Interviewer: The target is the chemotaxis protein CheW from Alphaproteobacteria: MSAVEAQTEDWNENDGAAGVTTSDNQLLTFYLDQQIFGIPVKYIKDIFKSTEITKVPLAPLEVAGVVNLRGHIVTAIDLRQKLCISPPKDGLQAAMNIAVDVGEEMYSFIVDKVADVTMFSKKDFEDNPTTLDEKLKELSMGIYKLEGKLLIVLDVKKIINCAEKQ

The starting design is a 72-residue minibinder: SPKSRKYLAAFPRMLRLMRRGASREDFVRFFERLDDEELEWFDMLLDEIAGITEQLDEVREIFREFRRRRGQ

Predicted complex (target, then binder):
């Protein structure tokens, strides 16, 4: 009785019928350099290979430009720039784009490569370690521990908030 | 720069109107709320990104007519 109820209790207590469960802790994982990141699948509308990017005049460095996503103009954010991660070495990178939709605003996150969609247990979620880089702490929600490394969960709303960061 | 961040706040609002299928009048009202610096930036922006989509080209024509009617 206890072992079965304990496993069921963990799932039901935090993730039960609350509808928030599969969206908040189901993450698309991806890489920037050697670091793995995740964002909640609930924000994701599409994943596509790099396409032509049109520069936006006077845009901040983290804005790579705009892209045409099936007839929609979408602002492309260079996540390496946003997170202060060095640019890729030789420009041979086949970057991937993650289209996200937040409150009627659609953006494309440019990343090195996409990994997996994975369900994580909420009980395994931890606050950012104090030793985490300051920019990563500012733009993330917390971490999951994976086999000797950290998966950093990004705060999508903070990443797209270009105007409020005056 | 601080100017580019201000102008980028206005650009997402225009994109939301496009996604909603907003009317010509809605775009005119949007442009009426922009200050002179934002209008100058939109002039550069809409010319730079012209031709990417048919809807964008339509918005660019609305913007040009708006500027023309105000002697700009």
């Amino acid at each position: 009785m206890s072992a079965v109820e304990a496993q069921t209790e963990d799932w039901n207590e935090n993730d039960g019928a609350a509808g928030v469960t599969t969206s908040d802790n189901q993450l698309l994982t991806f890489y920037l350099d050697q670091q793995i990141f995740g964002i909640p699948v609930k924000y994701i509308k599409d994943i596509f290979k790099s396409t032509e990017i049109t520069k936006v005049p006077l845009a901040p460095l983290e804005v790579a430009g705009v892209v045409n996503l099936r007839g929609h103009i979408v602002t492309a954010i260079d996540l390496r720039q946003k997170l202060c991660i060095s640019p890729p070495k030789d420009g041979l990178q086949a970057a991937m784009n993650i289209a996200v939709d937040v409150g009627e605003e659609m953006y494309s996150f440019i990343v090195d490569k996409v990994a997996d969609v994975t369900m994580f247990s909420k009980k395994d979620f931890e606050d950012n370690p104090t030793t985490l880089d300051e920019k990563l702490k500012e733009l993330s929600m917390g971490i999951y521990k994976l086999e000797g490394k950290l998966l950093i969960v990004l705060d999508v709303k903070k990443i797209i908030n270009c105007a409020e960061k005056q | 720069s601080p100017k580019s961040r201000k102008y980028l706040a206005a650009f997402p609002r225009m994109l939301r109107l496009m996604r909603r299928g907003a009317s010509r009048e809605d775009f005119v009202r949007f442009f009426e709320r922009l200050d002179d610096e934002e209008l100058e930036w939109f002039d550069m922006l809409l010319d730079e990104i012209a031709g990417i989509t048919e809807q964008l080209d339509e918005v660019r024509e609305i913007f040009r007519e708006f500027r023309r009617r105000r002697g700009q």

Where do they meet?

Designer: The target offers a largely hydrophobic surface, formed by the Thr54 to Pro60 loop and strand residues Val66 and Ile73, with acidic Asp101, Glu104 and Glu105 alongside. The binder faces it mainly with helices 1 and 3 and the loop after helix 3. Every structure and binding outcome here is computed, not measured. Each trial is compared with the reference, the best design so far.

Interviewer: In binder helix 3, Trp41 rests on target Val56 and Leu58 and hydrogen-bonds to Pro57's backbone. Does p.Trp41Asp help or harm?

Designer: It harms predicted binding greatly, leaving no reliable pose. A small, charged side chain probably cannot cover that hydrophobic loop.

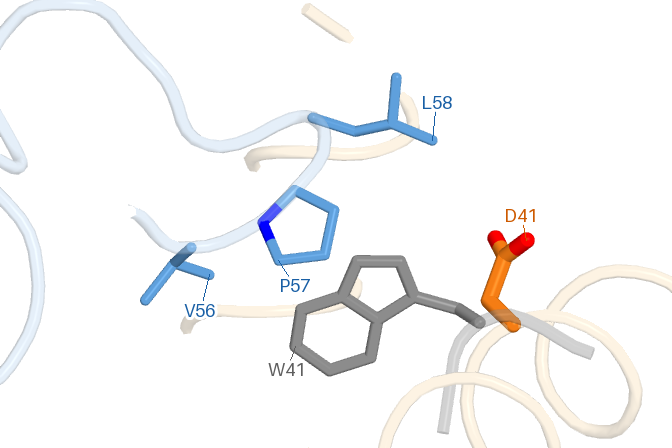
p.Trp41Asp overlaid on the earlier pose near Val56, Pro57 and Leu58, with the old side chain gray, the new orange and target residues blue. Each close-up shows one of several predicted models, with close polar atoms joined by dashes; the discussion ignores those that don't recur across predictions.

Interviewer: In helix 1, Arg5 hydrogen-bonds to target Cys162's backbone, while Arg16 touches Glu104 and salt-bridges Glu105. What consequence do p.Arg5Gln and p.Arg16Ala have together?

Designer: Predicted binding becomes much weaker, and the binder's placement is uncertain. Losing a positive charge beside the acidic patch may matter, but neither change is isolated.

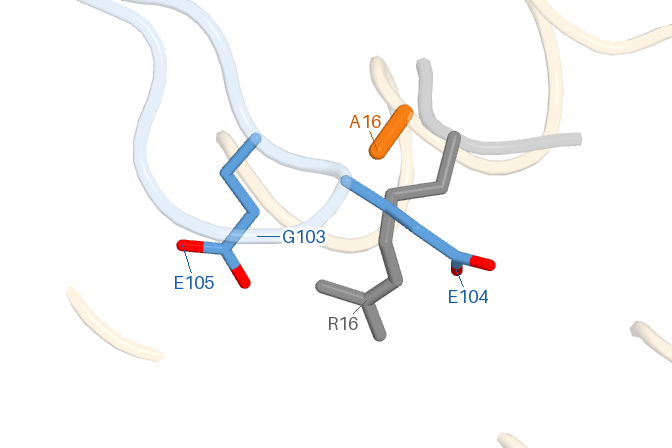
p.Arg16Ala beside target Gly103, Glu104 and Glu105.

Interviewer: Ser4 touches target Ala59 and hydrogen-bonds to Leu58's backbone. Ile49 meets Thr54, and Leu56, in helix 4, meets Ile73. Is binding enhanced by p.Ser4Gln, p.Arg5Met, p.Ile49Lys and p.Leu56Tyr?

Designer: No, it is predicted to be sharply diminished, again without a trustworthy pose. Lysine may be poorly suited to a nonpolar spot, though any of these changes could be responsible.

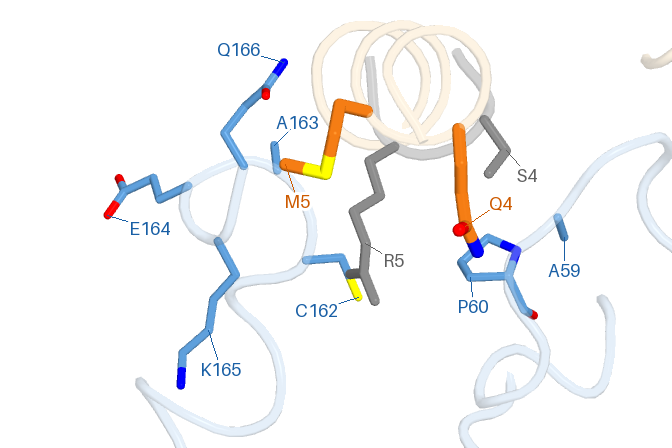
p.Arg5Met and p.Ser4Gln overlaid on the earlier pose near target Ala59, Pro60 and Cys162.

Interviewer: Binder loop residue Ile52 touches target Thr54, Asn68 and Ile73, with a backbone hydrogen bond to Asn68. What is p.Ile52Met, with p.Ser4Glu, likely to do?

Designer: Likely enhance binding, by prediction, so both enter the reference. Met52 keeps those contacts and adds Val66 and Val67. Glu4 lies against Leu58 and Pro60, while Ile49 slips from Thr54. Methionine's reach plausibly fills the site better, but Glu4 may contribute too.

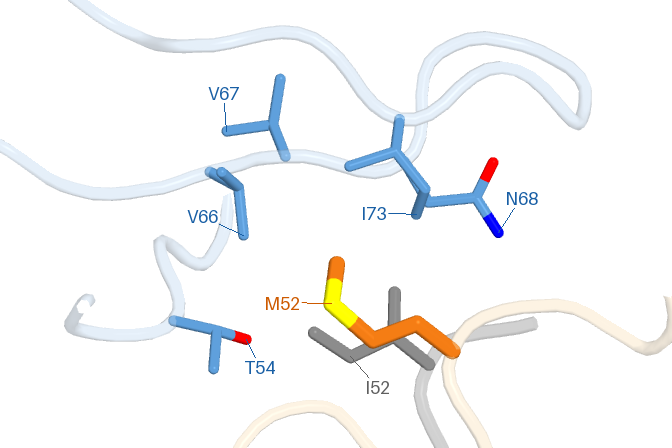
p.Ile52Met among target Thr54, Val66, Val67, Asn68 and Ile73.

Interviewer: In helix 1, Leu8 sits on target Ala59 and Pro60, and Arg20 salt-bridges Glu104. I can only afford improvements. Does p.Leu8Val with p.Arg20Val qualify?

Designer: It doesn't; modelled binding goes down. Neither valine holds a steady target contact, probably because both are too short, and Val20 has no charge to offer.

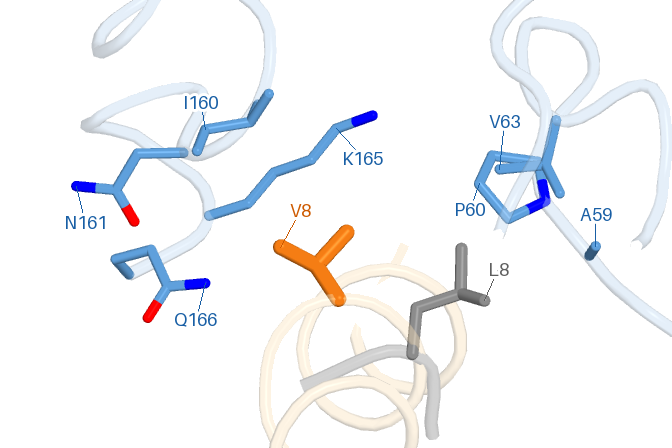
p.Leu8Val near target Ala59, Pro60 and Val63.

Interviewer: On the same helix, Leu15 covers target Ile73, while Arg19 salt-bridges Asp101 and contacts Glu104, including its backbone. Will the target be bound less tightly after p.Leu15Asp and p.Arg19Tyr?

Designer: Yes, far less tightly in the prediction. Asp15 hydrogen-bonds to Ile73's backbone and Tyr19 rests on His72. These seem poor substitutes for hydrophobic cover and a charge pair.

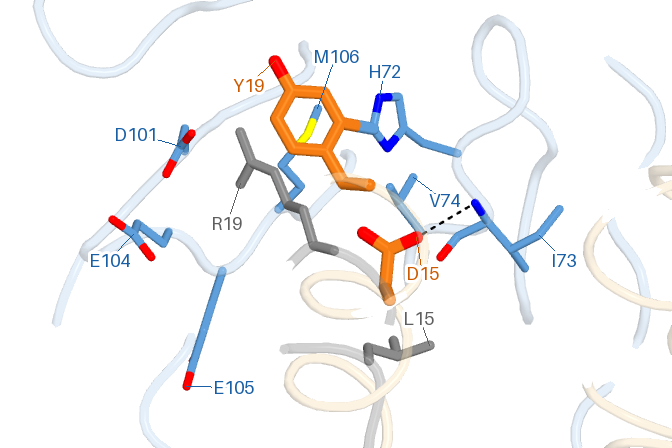
p.Arg19Tyr and p.Leu15Asp near target His72, Ile73, Asp101 and Glu104.

Interviewer: Glu4 touches target Leu58 and Pro60, and helix 3's Glu48 touches Pro57. Tell me plainly, do p.Glu4Asp and p.Glu48Leu help or harm?

Designer: They harm computed binding badly. Leu48 still meets Pro57, but binder Leu45 loses it, and Asp4 keeps only Leu58. Shorter reach may contribute, though these small shifts hardly explain such a drop.

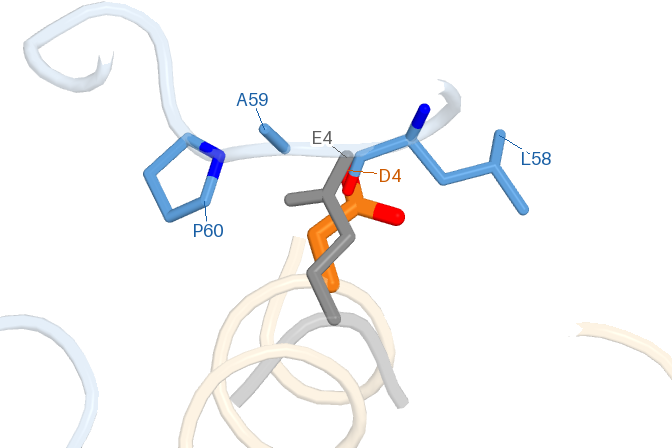
p.Glu4Asp beside target Leu58, Ala59 and Pro60.

Interviewer: Arg5 now salt-bridges target Glu62 and contacts Ala163, but lies near positively charged Lys82. Ala10 has no steady contact, Phe11 meets Val66, and Ile49 grazes Thr54, Lys55 and Val66. What follows from p.Arg5Tyr, p.Ala10Lys, p.Phe11Met and p.Ile49Met?

Designer: Predicted binding becomes stronger, and all are carried forward. Tyr5 lies against Pro60, Cys162 and Lys165 and hydrogen-bonds to Glu62. Met11 reaches Val56, Val66 and Thr75, Met49 settles on Val66, and Lys10 stays clear. Fuller packing and less charge repulsion are plausible reasons, with no change individually credited.

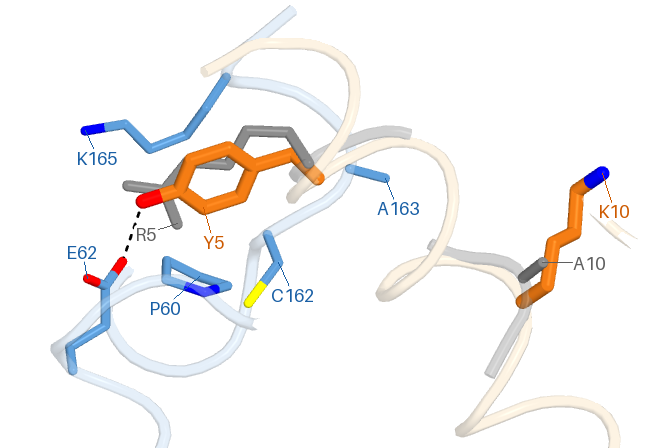
p.Arg5Tyr and p.Ala10Lys, with target Pro60, Glu62, Cys162 and Lys165.

Interviewer: Arg20 still pairs with target Glu104. Is binding enhanced by p.Arg20His alone?

Designer: No, it is essentially unaltered in the model, so the reference keeps arginine. His20 touches and hydrogen-bonds to Glu104, which apparently compensates for the salt bridge.

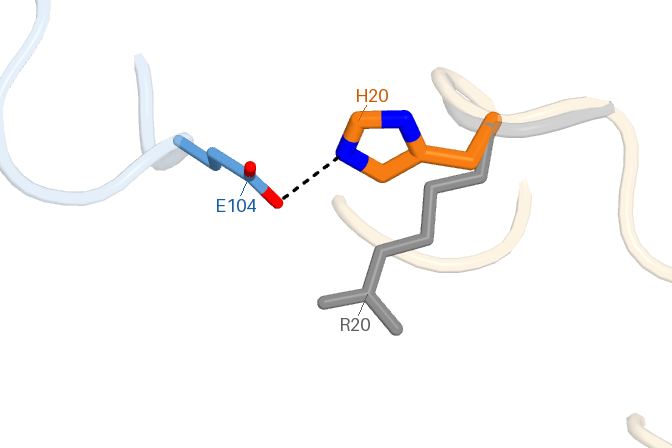
p.Arg20His beside target Glu104.

Interviewer: Trp41 retains its starting contacts, and Met52 spans target Thr54, Val66 to Asn68, and Ile73. What are p.Trp41Tyr and p.Met52Ser likely to do?

Designer: Likely diminish predicted binding severely. Tyr41 keeps Leu58 and the Pro57 hydrogen bond but loses Val56. Ser52 merely brushes Thr54, and binder Arg19 loses its Asp101 salt bridge. I suspect the space serine leaves empty, without clearing tyrosine.

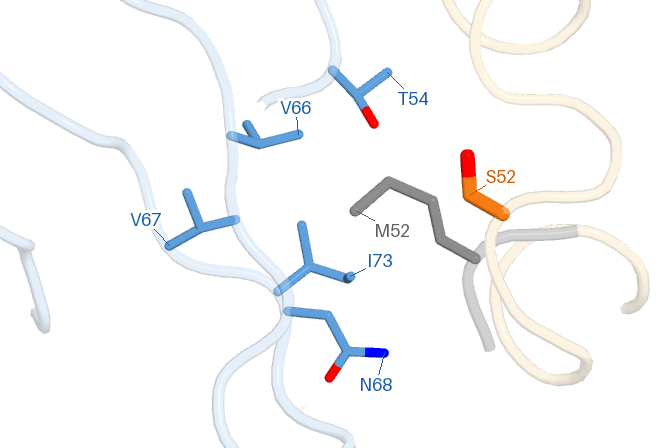
p.Met52Ser among target Thr54, Val66, Asn68 and Ile73.

Interviewer: Leu45, in helix 3, lies on target Val56 and Pro57. Does p.Leu45Ile earn a place in my budget?

Designer: It doesn't; expected binding goes down. Ile45 keeps Pro57 but loses Val56. The residues are equal in size, so branching closer to the backbone probably spoils the fit.

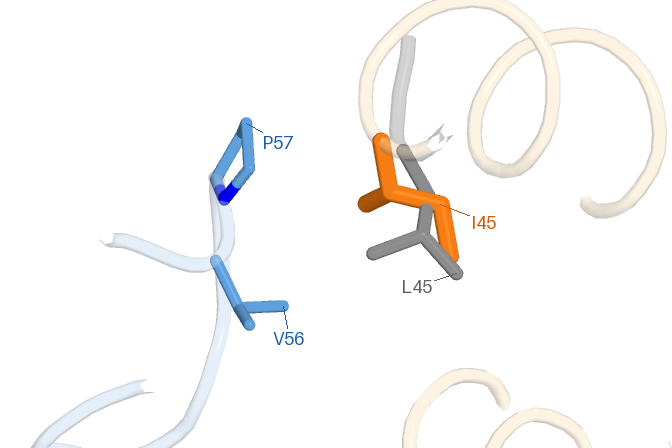
p.Leu45Ile beside target Val56 and Pro57.

Interviewer: Helix 1's Tyr7 leans on target Leu58, while Glu48 now only skims Thr54, Lys55 and Pro57. Is the target held less tightly after p.Tyr7Thr and p.Glu48Pro?

Designer: Yes, much less tightly, as modelled. Thr7 makes no lasting contact, and Pro48 skims the same residues. Losing the ring could hurt, as could proline disrupting helix 3.

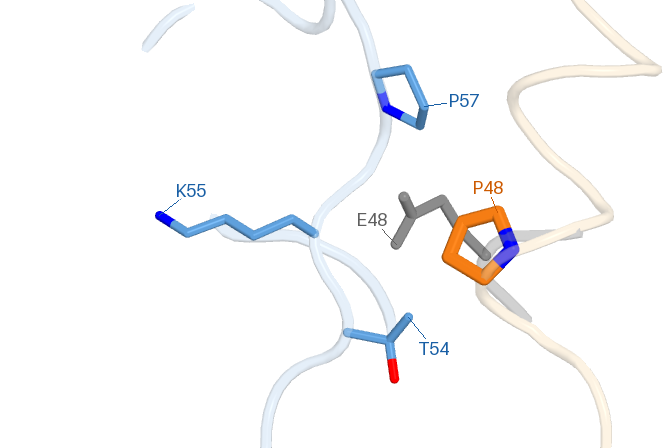
p.Glu48Pro near target Thr54, Lys55 and Pro57.

Interviewer: Glu4 touches target Pro60, and Met52 still spans Thr54, Val66 to Asn68, and Ile73. Do p.Glu4Ala and p.Met52Val help or harm?

Designer: They harm predicted binding. Ala4 only grazes Leu58 and Pro60, and Val52 scarcely reaches Thr54, Asn68 and Ile73. Binder Thr53 also loses Gly71, and Arg19 its Asp101 bridge. Both replacements look too short.

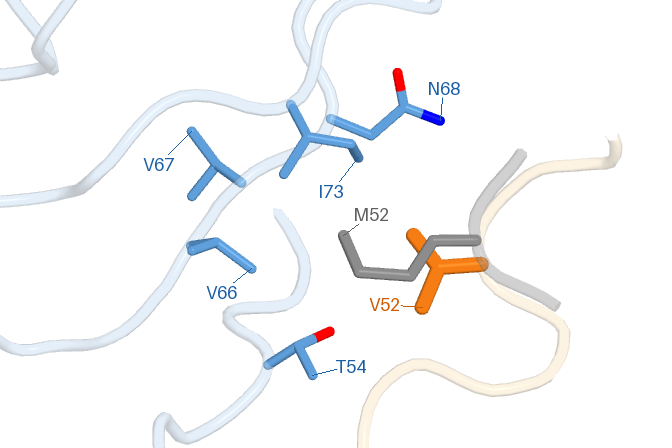
p.Met52Val among target Thr54, Val66, Asn68 and Ile73.

Interviewer: Pro12, within helix 1, hardly contacts target Glu105 and Tyr107. What consequence does p.Pro12Thr have?

Designer: Computed binding becomes stronger, and Thr12 joins the reference. It packs against Glu105, although binder Met44 loses Pro57 and Leu56 loses Ile73. Besides the new contact, restoring a backbone hydrogen-bond donor may steady the helix.

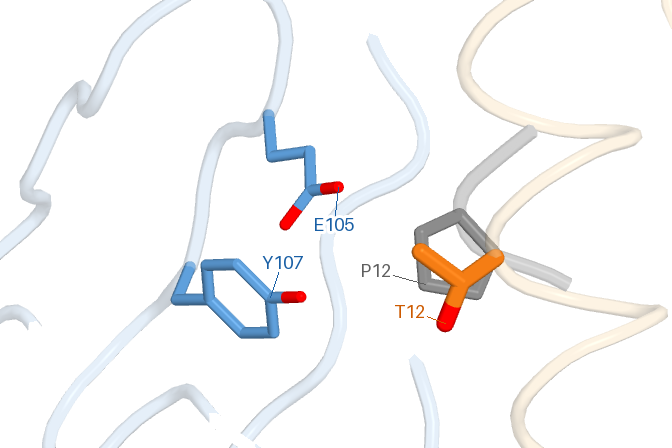
p.Pro12Thr beside target Glu105 and Tyr107.

Interviewer: Glu4 now spans target Leu58 to Pro60, while Tyr7, Arg20 and Leu45 keep their partners. Is binding enhanced by p.Glu4Asn, p.Tyr7Ser, p.Arg20His and p.Leu45Ile?

Designer: No, the prediction is greatly diminished binding. Asn4 retains only Pro60, Ser7 loses Leu58, and Ile45 loses Val56. His20 hydrogen-bonds to Glu104, but Arg19's Asp101 bridge disappears. Since His20 alone is neutral and Ile45 alone unfavorable, thinner cover on the target loop is the likelier cause.

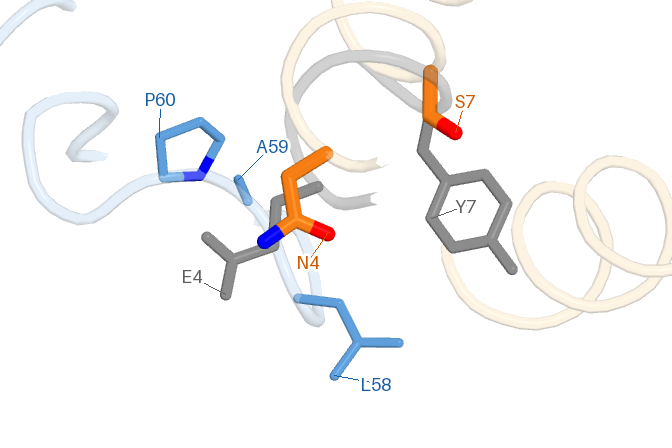
p.Glu4Asn and p.Tyr7Ser beside target Leu58, Ala59 and Pro60.

Interviewer: Trp41 still covers target Val56 and Leu58 and hydrogen-bonds to Pro57. What is p.Trp41Phe likely to do?

Designer: Likely nothing; predicted binding is about the same, and tryptophan stays. Phe41 packs against Val56 and Pro57 without the hydrogen bond, while binder Met44 picks up Pro57 and Leu58. Hydrophobic cover seems more important than that bond.

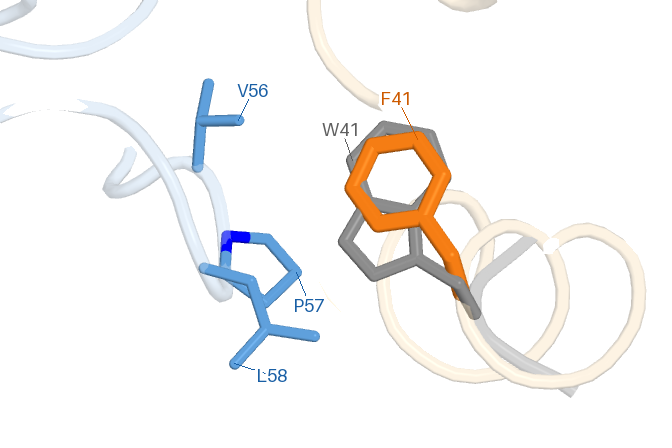
p.Trp41Phe beside target Val56, Pro57 and Leu58.

Interviewer: Which design is best overall?

Designer: The one carrying p.Ser4Glu, p.Arg5Tyr, p.Ala10Lys, p.Phe11Met, p.Pro12Thr, p.Ile49Met and p.Ile52Met. It is predicted to bind far better than the start, with a confidently modelled interface: SPKEYKYLAKMTRMLRLMRRGASREDFVRFFERLDDEELEWFDMLLDEMAGMTEQLDEVREIFREFRRRRGQ

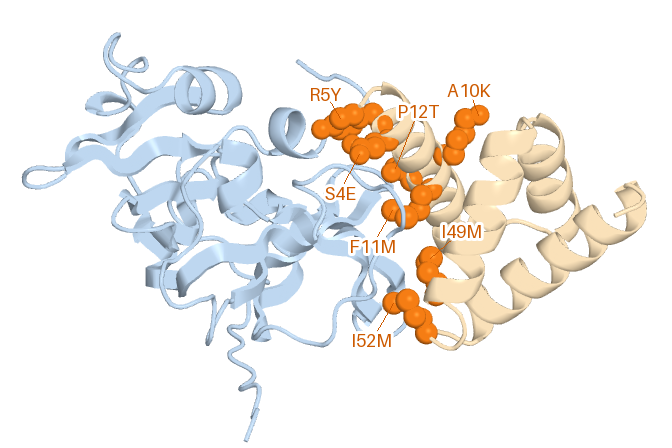
The final complex, with the target pale blue, the binder pale orange and side chains differing from the start as orange spheres.

Interviewer: So what does this target want from a binder?

Designer: The predictions favor broad hydrophobic cover. The target's Val56 to Pro60 loop suits tryptophan or phenylalanine at binder position 41 and leucine at 45, supported by Glu4, Tyr5, Tyr7 and Leu8. Around target Val66 and Ile73, they favor long, flexible methionines at 11, 49 and 52, plus leucine at 15. The acidic patch suits arginines at 16 and 19, arginine or histidine at 20, and threonine at 12.

They disfavor aspartate at 41, isoleucine at 45, proline within these helices, and shortened side chains at 4, 7, 8 and 52. The evidence is clearest for positions 12, 20, 41 and 45, where changes are made singly; the rest is inferred from combinations.